# Design review: a minibinder against a DUF4286 family protein

Target, a DUF4286 family protein from a Phycisphaerales bacterium: MPDIAYTVTATLPDPRTRDEYVAWLREGHLAQVMKGGATTAAILLLTDPASPIRVQTRYTFSSPDALDRYLHDHAPALRADGLARFPPARGVAFAREIATILSHPGHVQDPSRP

Starting binder, 79 residues: DLYEFYLTWYYYFKKIMGRDEETLERMEEAAKRDAEALKEVLLEANRRSPFKSEEEKEAMEEFIRRSFEEFRRGRFPFP

Predicted complex (target, then binder):
Amino acid sequence: MPDIAYTVTATLPDPRTRDEYVAWLREGHLAQVMKGGATTAAILLLTDPASPIRVQTRYTFSSPDALDRYLHDHAPALRADGLARFPPARGVAFAREIATILSHPGHVQDPSRP
Amino acid sequence: DLYEFYLTWYYYFKKIMGRDEETLERMEEAAKRDAEALKEVLLEANRRSPFKSEEEKEAMEEFIRRSFEEFRRGRFPFP
């Protein structure tokens, strides 16, 4: 089963809101996503282009089934918490991408073809 | 899918509206019909919210409408 990348990109209106969002991620939200089945998590501040301010969270899941369980059993409540904390009147916007991971650093090999 | 999208809105309104069970039941019934029915229930619930300024309600109304357009296009505009 292929590993899955689950990426959330937040666009923040100013540095104060960015710092609050990053703190919110670090102070509990990442841990809850990990309890929901993510195998890794990283918080990235996108620096090029530097404007608008964007923070990205990248999670991995060990399989499509693991992601599906997260999406149905855990994600909706966690998203609701985020939306309540960072509602649209605060100027925060979110985008999500899901990808199949085709290779990993240190695991990339060219296997013999049959 | 619509169910994942619906559940996100369900938990959001449950968190901010408390135990308004009538609204939550209407959302569940509307989601079984289609996305447009669900959108109309969410817009009505937002208009009746006792905890938000009119500016906050307007921002949320625009977001609700946009979220359904994004969902229809295969996008997911939630954290």

The site centred on the target's helical stretch from L71 to A84, with P88, A89 and the strand residues F94 and R96 alongside. Binder helix 1 lay along that stretch, helix 4 covered target P88, and the C-terminal loop reached target R79 and the strand.

All structures and binding outcomes here were predicted, not measured. Each variant was made from, and compared with, the best design so far, called the incumbent. Mutations always refer to the binder.

## 1. Y11H and A59L

Binder Y11, in helix 1, rested on target P76 and A77, and A59, in helix 4, on target P88 and A89. With both mutations, the binder was predicted to bind much as before, so the starting design stayed. H11 kept both partners, suggesting that a smaller ring sufficed, while L59 kept only target A89.

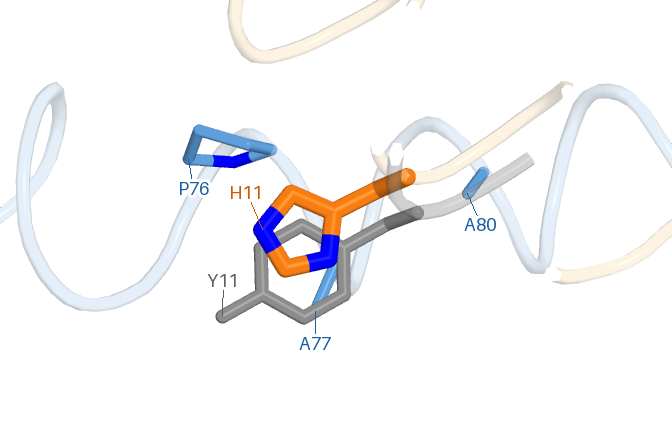
Y11H beside target P76, A77 and A80, with the old side chain gray, the new one orange and target residues blue. Here and below, any dashes link polar atoms that lie close in one sampled model; the discussion ignores those that don't recur across predictions.

## 2. K15Y and F63E

K15, in helix 1, formed a salt bridge with target D81 and touched A84; F63, in helix 4, covered target L83 and P88. Predicted affinity fell steeply with these mutations. No reliable bound arrangement emerged. Losing the charge pair or placing a carboxylate against a nonpolar patch could each have been responsible.

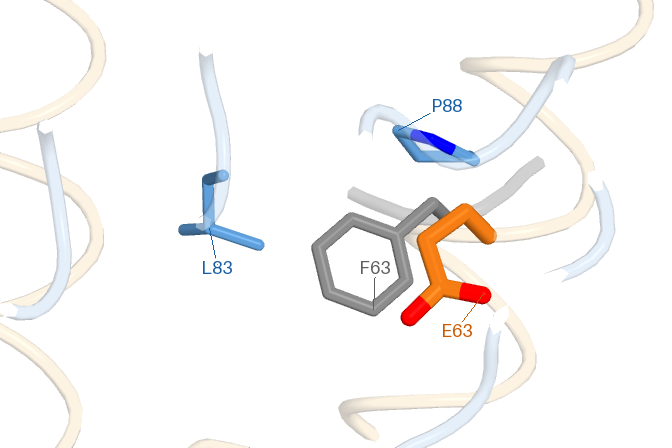
F63E beside target L83 and P88.

## 3. M60F and P77Q

M60, in helix 4, lay against target P88, and binder loop residue P77 grazed target F94. Swapping in both gave a weaker binder in the prediction. F60 also reached target L83, but binder E4 lost its salt bridges to target R79 and R96, which may have outweighed the added packing.

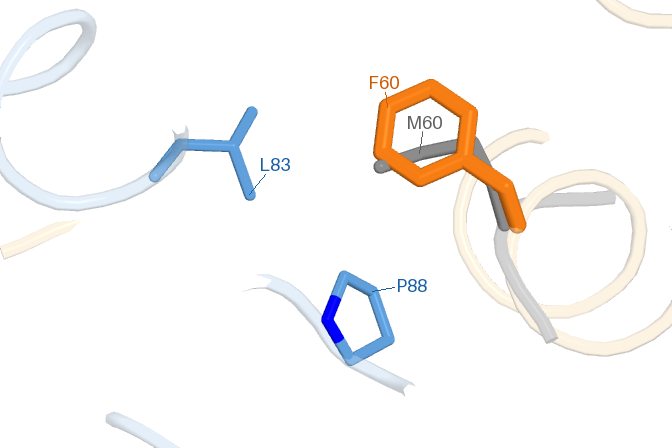
M60F beside target L83 and P88.

## 4. L7N and F78S

L7, in helix 1, sat on target P76, and loop residue F78 on target R79 and L83. This variant underperformed the incumbent in modelled binding. N7 still met the proline, while S78 only skimmed target R79 and the nearby strands. Both mutations replaced hydrophobic side chains with polar ones, probably burying less nonpolar surface.

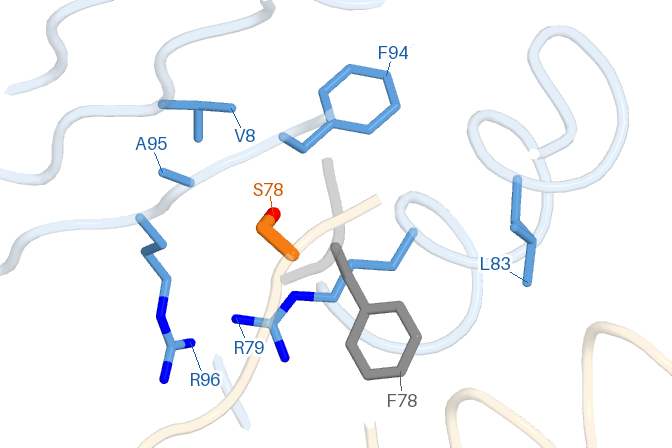
F78S among target V8, R79, L83, F94 and R96.

## 5. E28R and F78L

E28, in helix 2, had no stable contact with the target, whereas F78 leaned on target R79 and L83. This variant was predicted to bind more tightly and became the incumbent. R28 stayed off the interface and L78 only brushed target R79 and R96, but binder M60 gained target L83, and binder P79 shifted to target Y6 and V8. A smaller, still hydrophobic residue may have let the loop resettle, though the charge reversal could also have contributed.

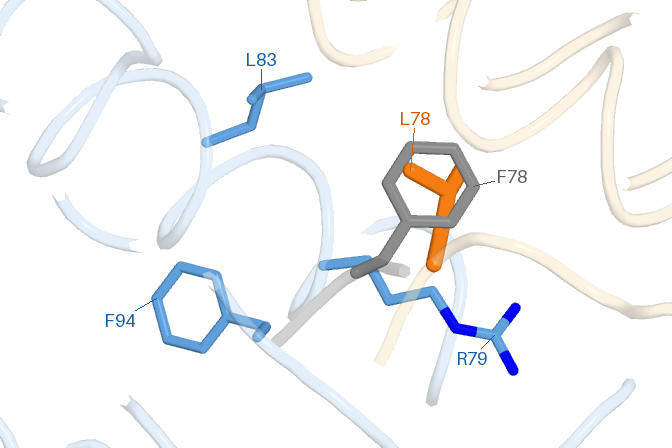
F78L beside target R79, L83 and F94.

## 6. D1S and I16W

The N-terminal D1 grazed target H72, and I16, in helix 1, grazed target A84. So mutated, the binder was expected to bind less readily. W16 hydrogen-bonded to target D81 and lay against D81 and A84, while binder K15 lost its packing on both. The indole may have crowded a more useful neighbour.

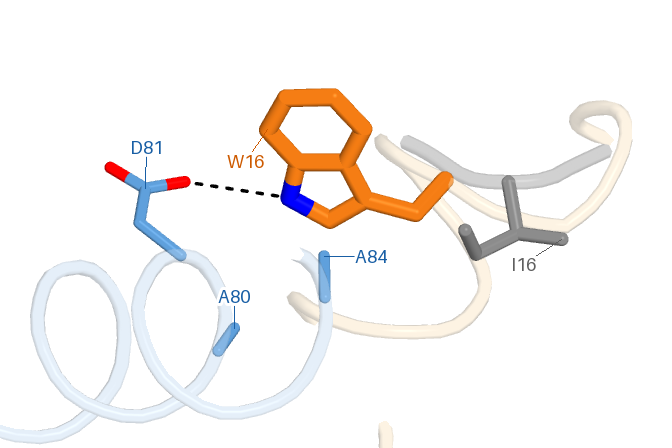
I16W beside target A80, D81 and A84.

## 7. E56T and F76Y

E56, in helix 4, lightly touched target A89, and loop residue F76 lay against target R79 and R96. Computed affinity dropped sharply. T56 remained marginal, and Y76 kept both arginines and added a hydrogen bond to target R79. Some contacts vanished elsewhere, including binder M60 with target L83, but these hardly explained so large a loss.

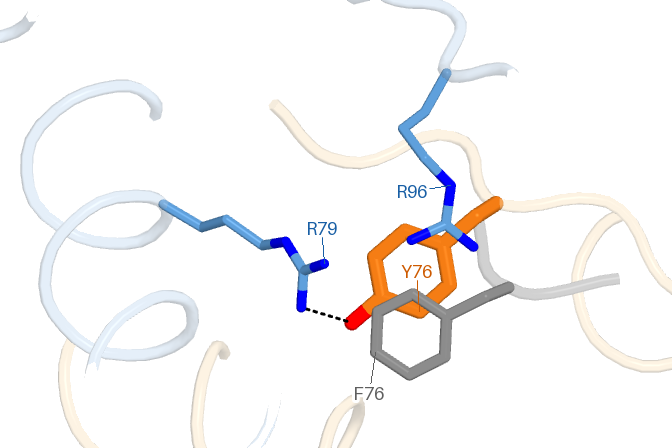
F76Y beside target R79 and R96.

## 8. F76S and P77I

In the binder's loop, F76 rested on target R79 and R96, while P77 had no lasting contact. Swapping in this pair gave a stronger predicted binder, which was carried forward. S76 hydrogen-bonded to target R96, I77 brushed target F94, and binder P79 moved onto target G82 and L83. A small hydroxyl side chain may have suited the arginines, but neither mutation was tested alone.

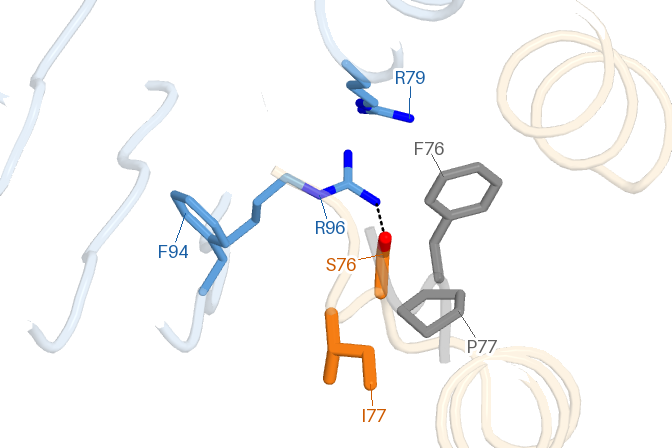
F76S and P77I beside target R79, F94 and R96.

## 9. T8W and Y11W

In helix 1, T8 touched target P76 and R79, and Y11 touched target P76 and A77. The double tryptophan fell far short of the incumbent in modelled binding. Both positions kept their partners, and W8 reached target L83 as binder W9 lost it. The rings were perhaps too bulky for closely apposed helices.

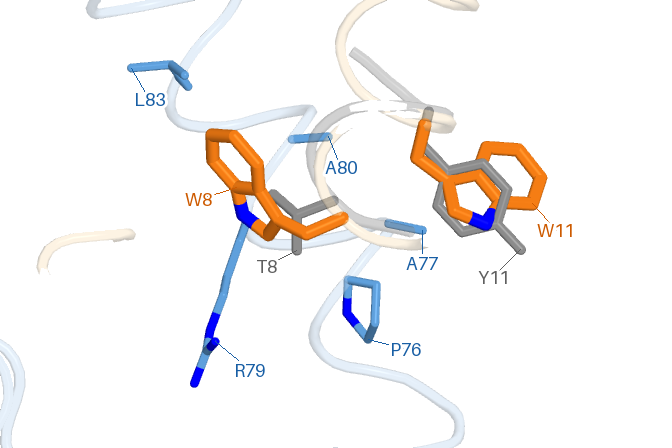
T8W and Y11W along target P76, A77, R79, A80 and L83.

## 10. L7F and Y12N

L7 contacted target P76, and Y12, also in helix 1, spanned target A80, L83 and A84. This variant was predicted to bind far less tightly and could not be placed with confidence. Asparagine probably could not cover the tyrosine's nonpolar patch, although F7 may have shared the blame.

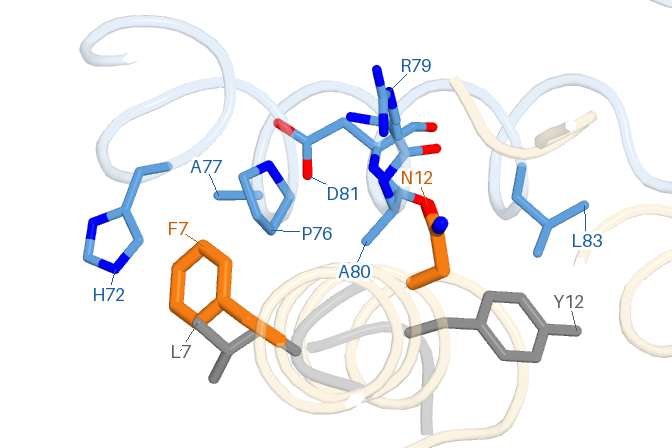
L7F and Y12N, overlaid on the earlier design's pose, near target P76, A80 and L83.

## 11. T8R and K15M

T8 lay against target P76 and R79, while K15 paired with target D81 and touched A84. Carrying both mutations, the binder was expected to bind much less readily. Its placement was uncertain. Methionine cannot form the salt bridge, and the new arginine may have been repelled by target R79.

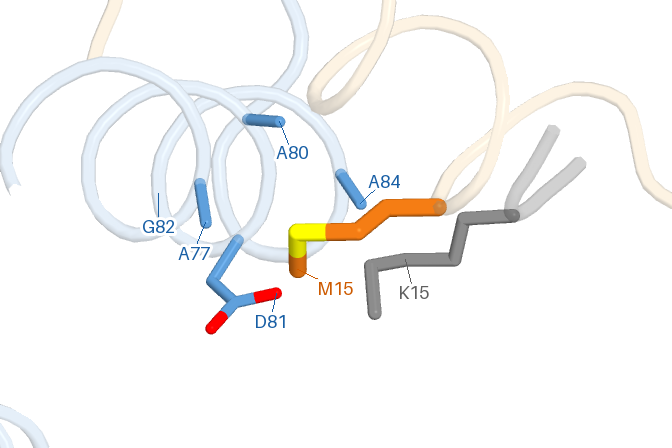
K15M, overlaid on the earlier design's pose, near target A80, D81 and A84.

## 12. L7A and I77W

L7 covered target P76, and loop residue I77 just reached target F94. Predicted affinity declined. A7 still touched the proline, W77 only grazed target R79, and binder P79 left target G82 and L83 for V8. Thinner cover on the proline or a displaced tail could have explained the decline.

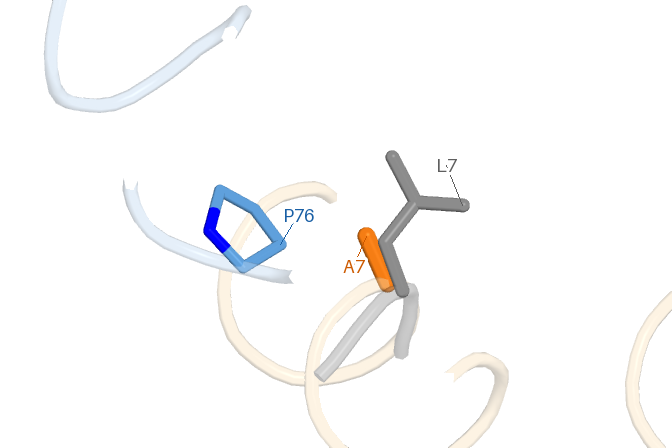
L7A beside target P76.

## 13. E4H and K15Y

In this incumbent, E4 of helix 1 touched target L71 and H72, and K15 held target D81 and A84. The two swaps left a weaker binder in the model. H4 hydrogen-bonded to target H72, but Y15 made no stable contact, again suggesting that the lysine's salt bridge mattered.

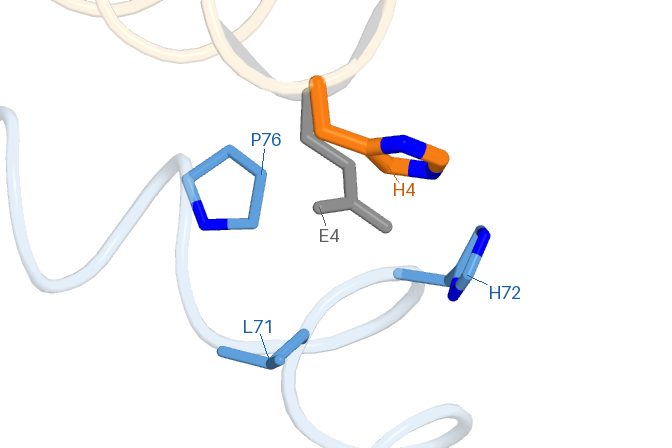
E4H beside target L71, H72 and P76.

## 14. L7M and L43I

L7 rested on target P76, while L43, in helix 3, had no persistent target contact. This variant outperformed the incumbent in predicted binding and replaced it. M7 stayed on the proline and I43 remained off the interface. Binder E4 regained salt bridges to target R79 and R96, and binder S76 hydrogen-bonded to target R79. Flexible methionine may have let helix 1 seat better, though an indirect effect of I43 was also possible.

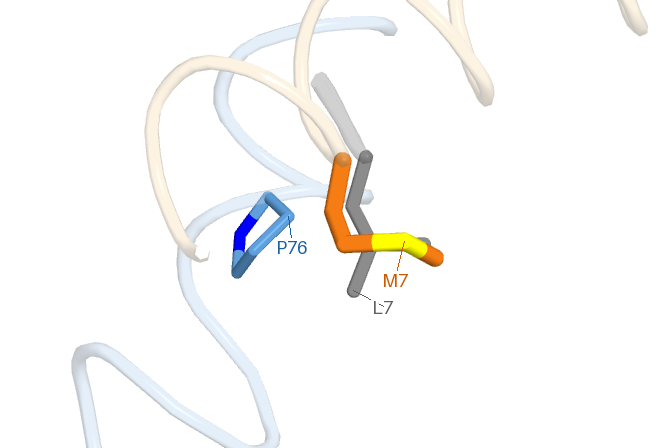
L7M beside target P76.

## 15. S76F and L78F

These mutations restored the loop's original phenylalanines where S76 and the backbone of L78 had hydrogen-bonded to target R79. The binder was predicted to bind about as before, and the incumbent stayed. F76 lay on target R79 and R96, and F78 on target R79 and L83, so packing apparently offset the lost hydrogen bonds.

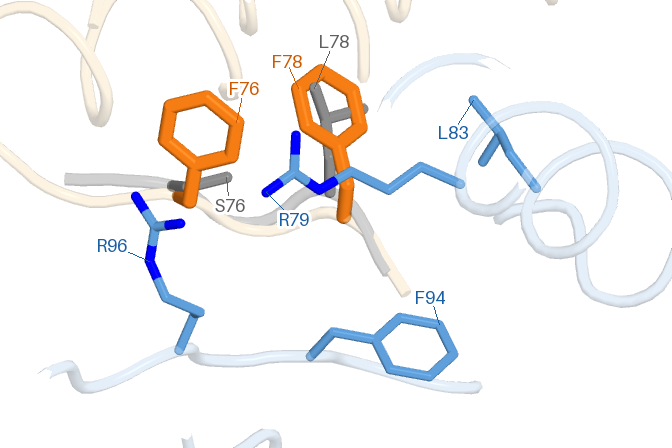
S76F and L78F beside target R79, L83, F94 and R96.

## 16. E4L and Y12Q

E4 bridged target R79 and R96 and touched L71, while Y12 covered target L83 and A84. Computed affinity fell heavily, and no dependable complex was obtained. Losing the charge pairs, the aromatic cover or both was the likely cause.

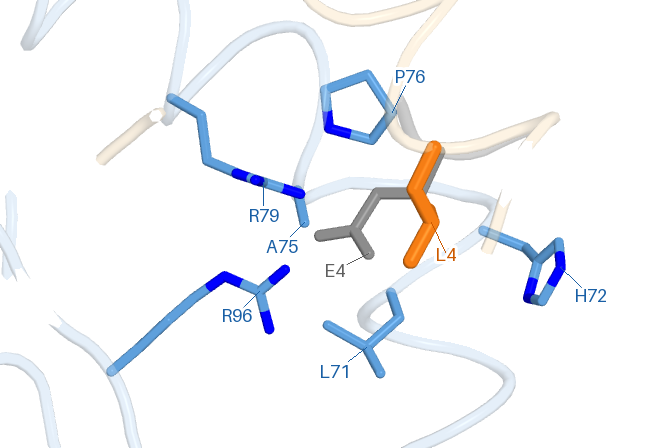
E4L among target L71, H72, R79 and R96.

## The final design and what the target wants

The best design was variant 14: DLYEFYMTWYYYFKKIMGRDEETLERMREAAKRDAEALKEVLIEANRRSPFKSEEEKEAMEEFIRRSFEEFRRGRSILP

It carried L7M, E28R, L43I, F76S, P77I and F78L, and was predicted to bind far better than the start, with a confidently modelled interface.

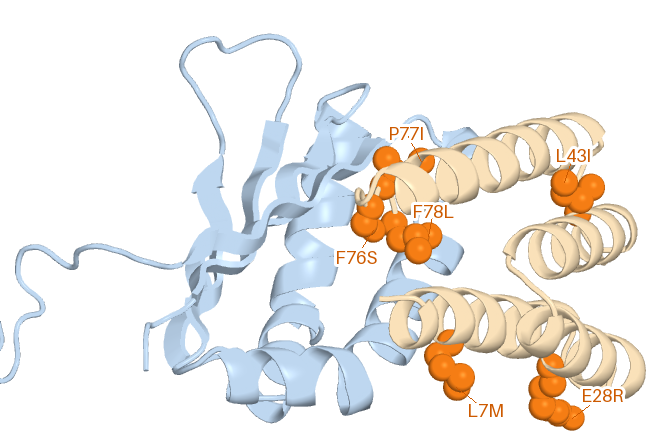
The final complex, with the target pale blue, the binder pale orange and side chains that differ from the start as orange spheres.

Because mutations came in pairs, preferences at single positions remained inferences. The predictions favored a helix 1 with complementary charges at either end: E4 for target R79 and R96, and K15 for target D81. Between them, they favored a flexible hydrophobic residue at 7 on target P76, a small one at 8, and aromatic Y12 over target L83 and A84. Binder position 11 tolerated histidine as well as tyrosine.

Binder W9, M60 and F63 supplied nonpolar cover for the patch at target L83 and P88. The binder's loop could engage target R79 through hydrogen bonds, with S76 and L78, or through packing, with phenylalanine at both positions.

The predictions disfavored variants that replaced binder E4, Y12 or K15, added bulk at 8 or 16, put an acid at 63, or made 7 and 78 polar. An added hydrogen bond or packing contact was not by itself a sign of better predicted binding.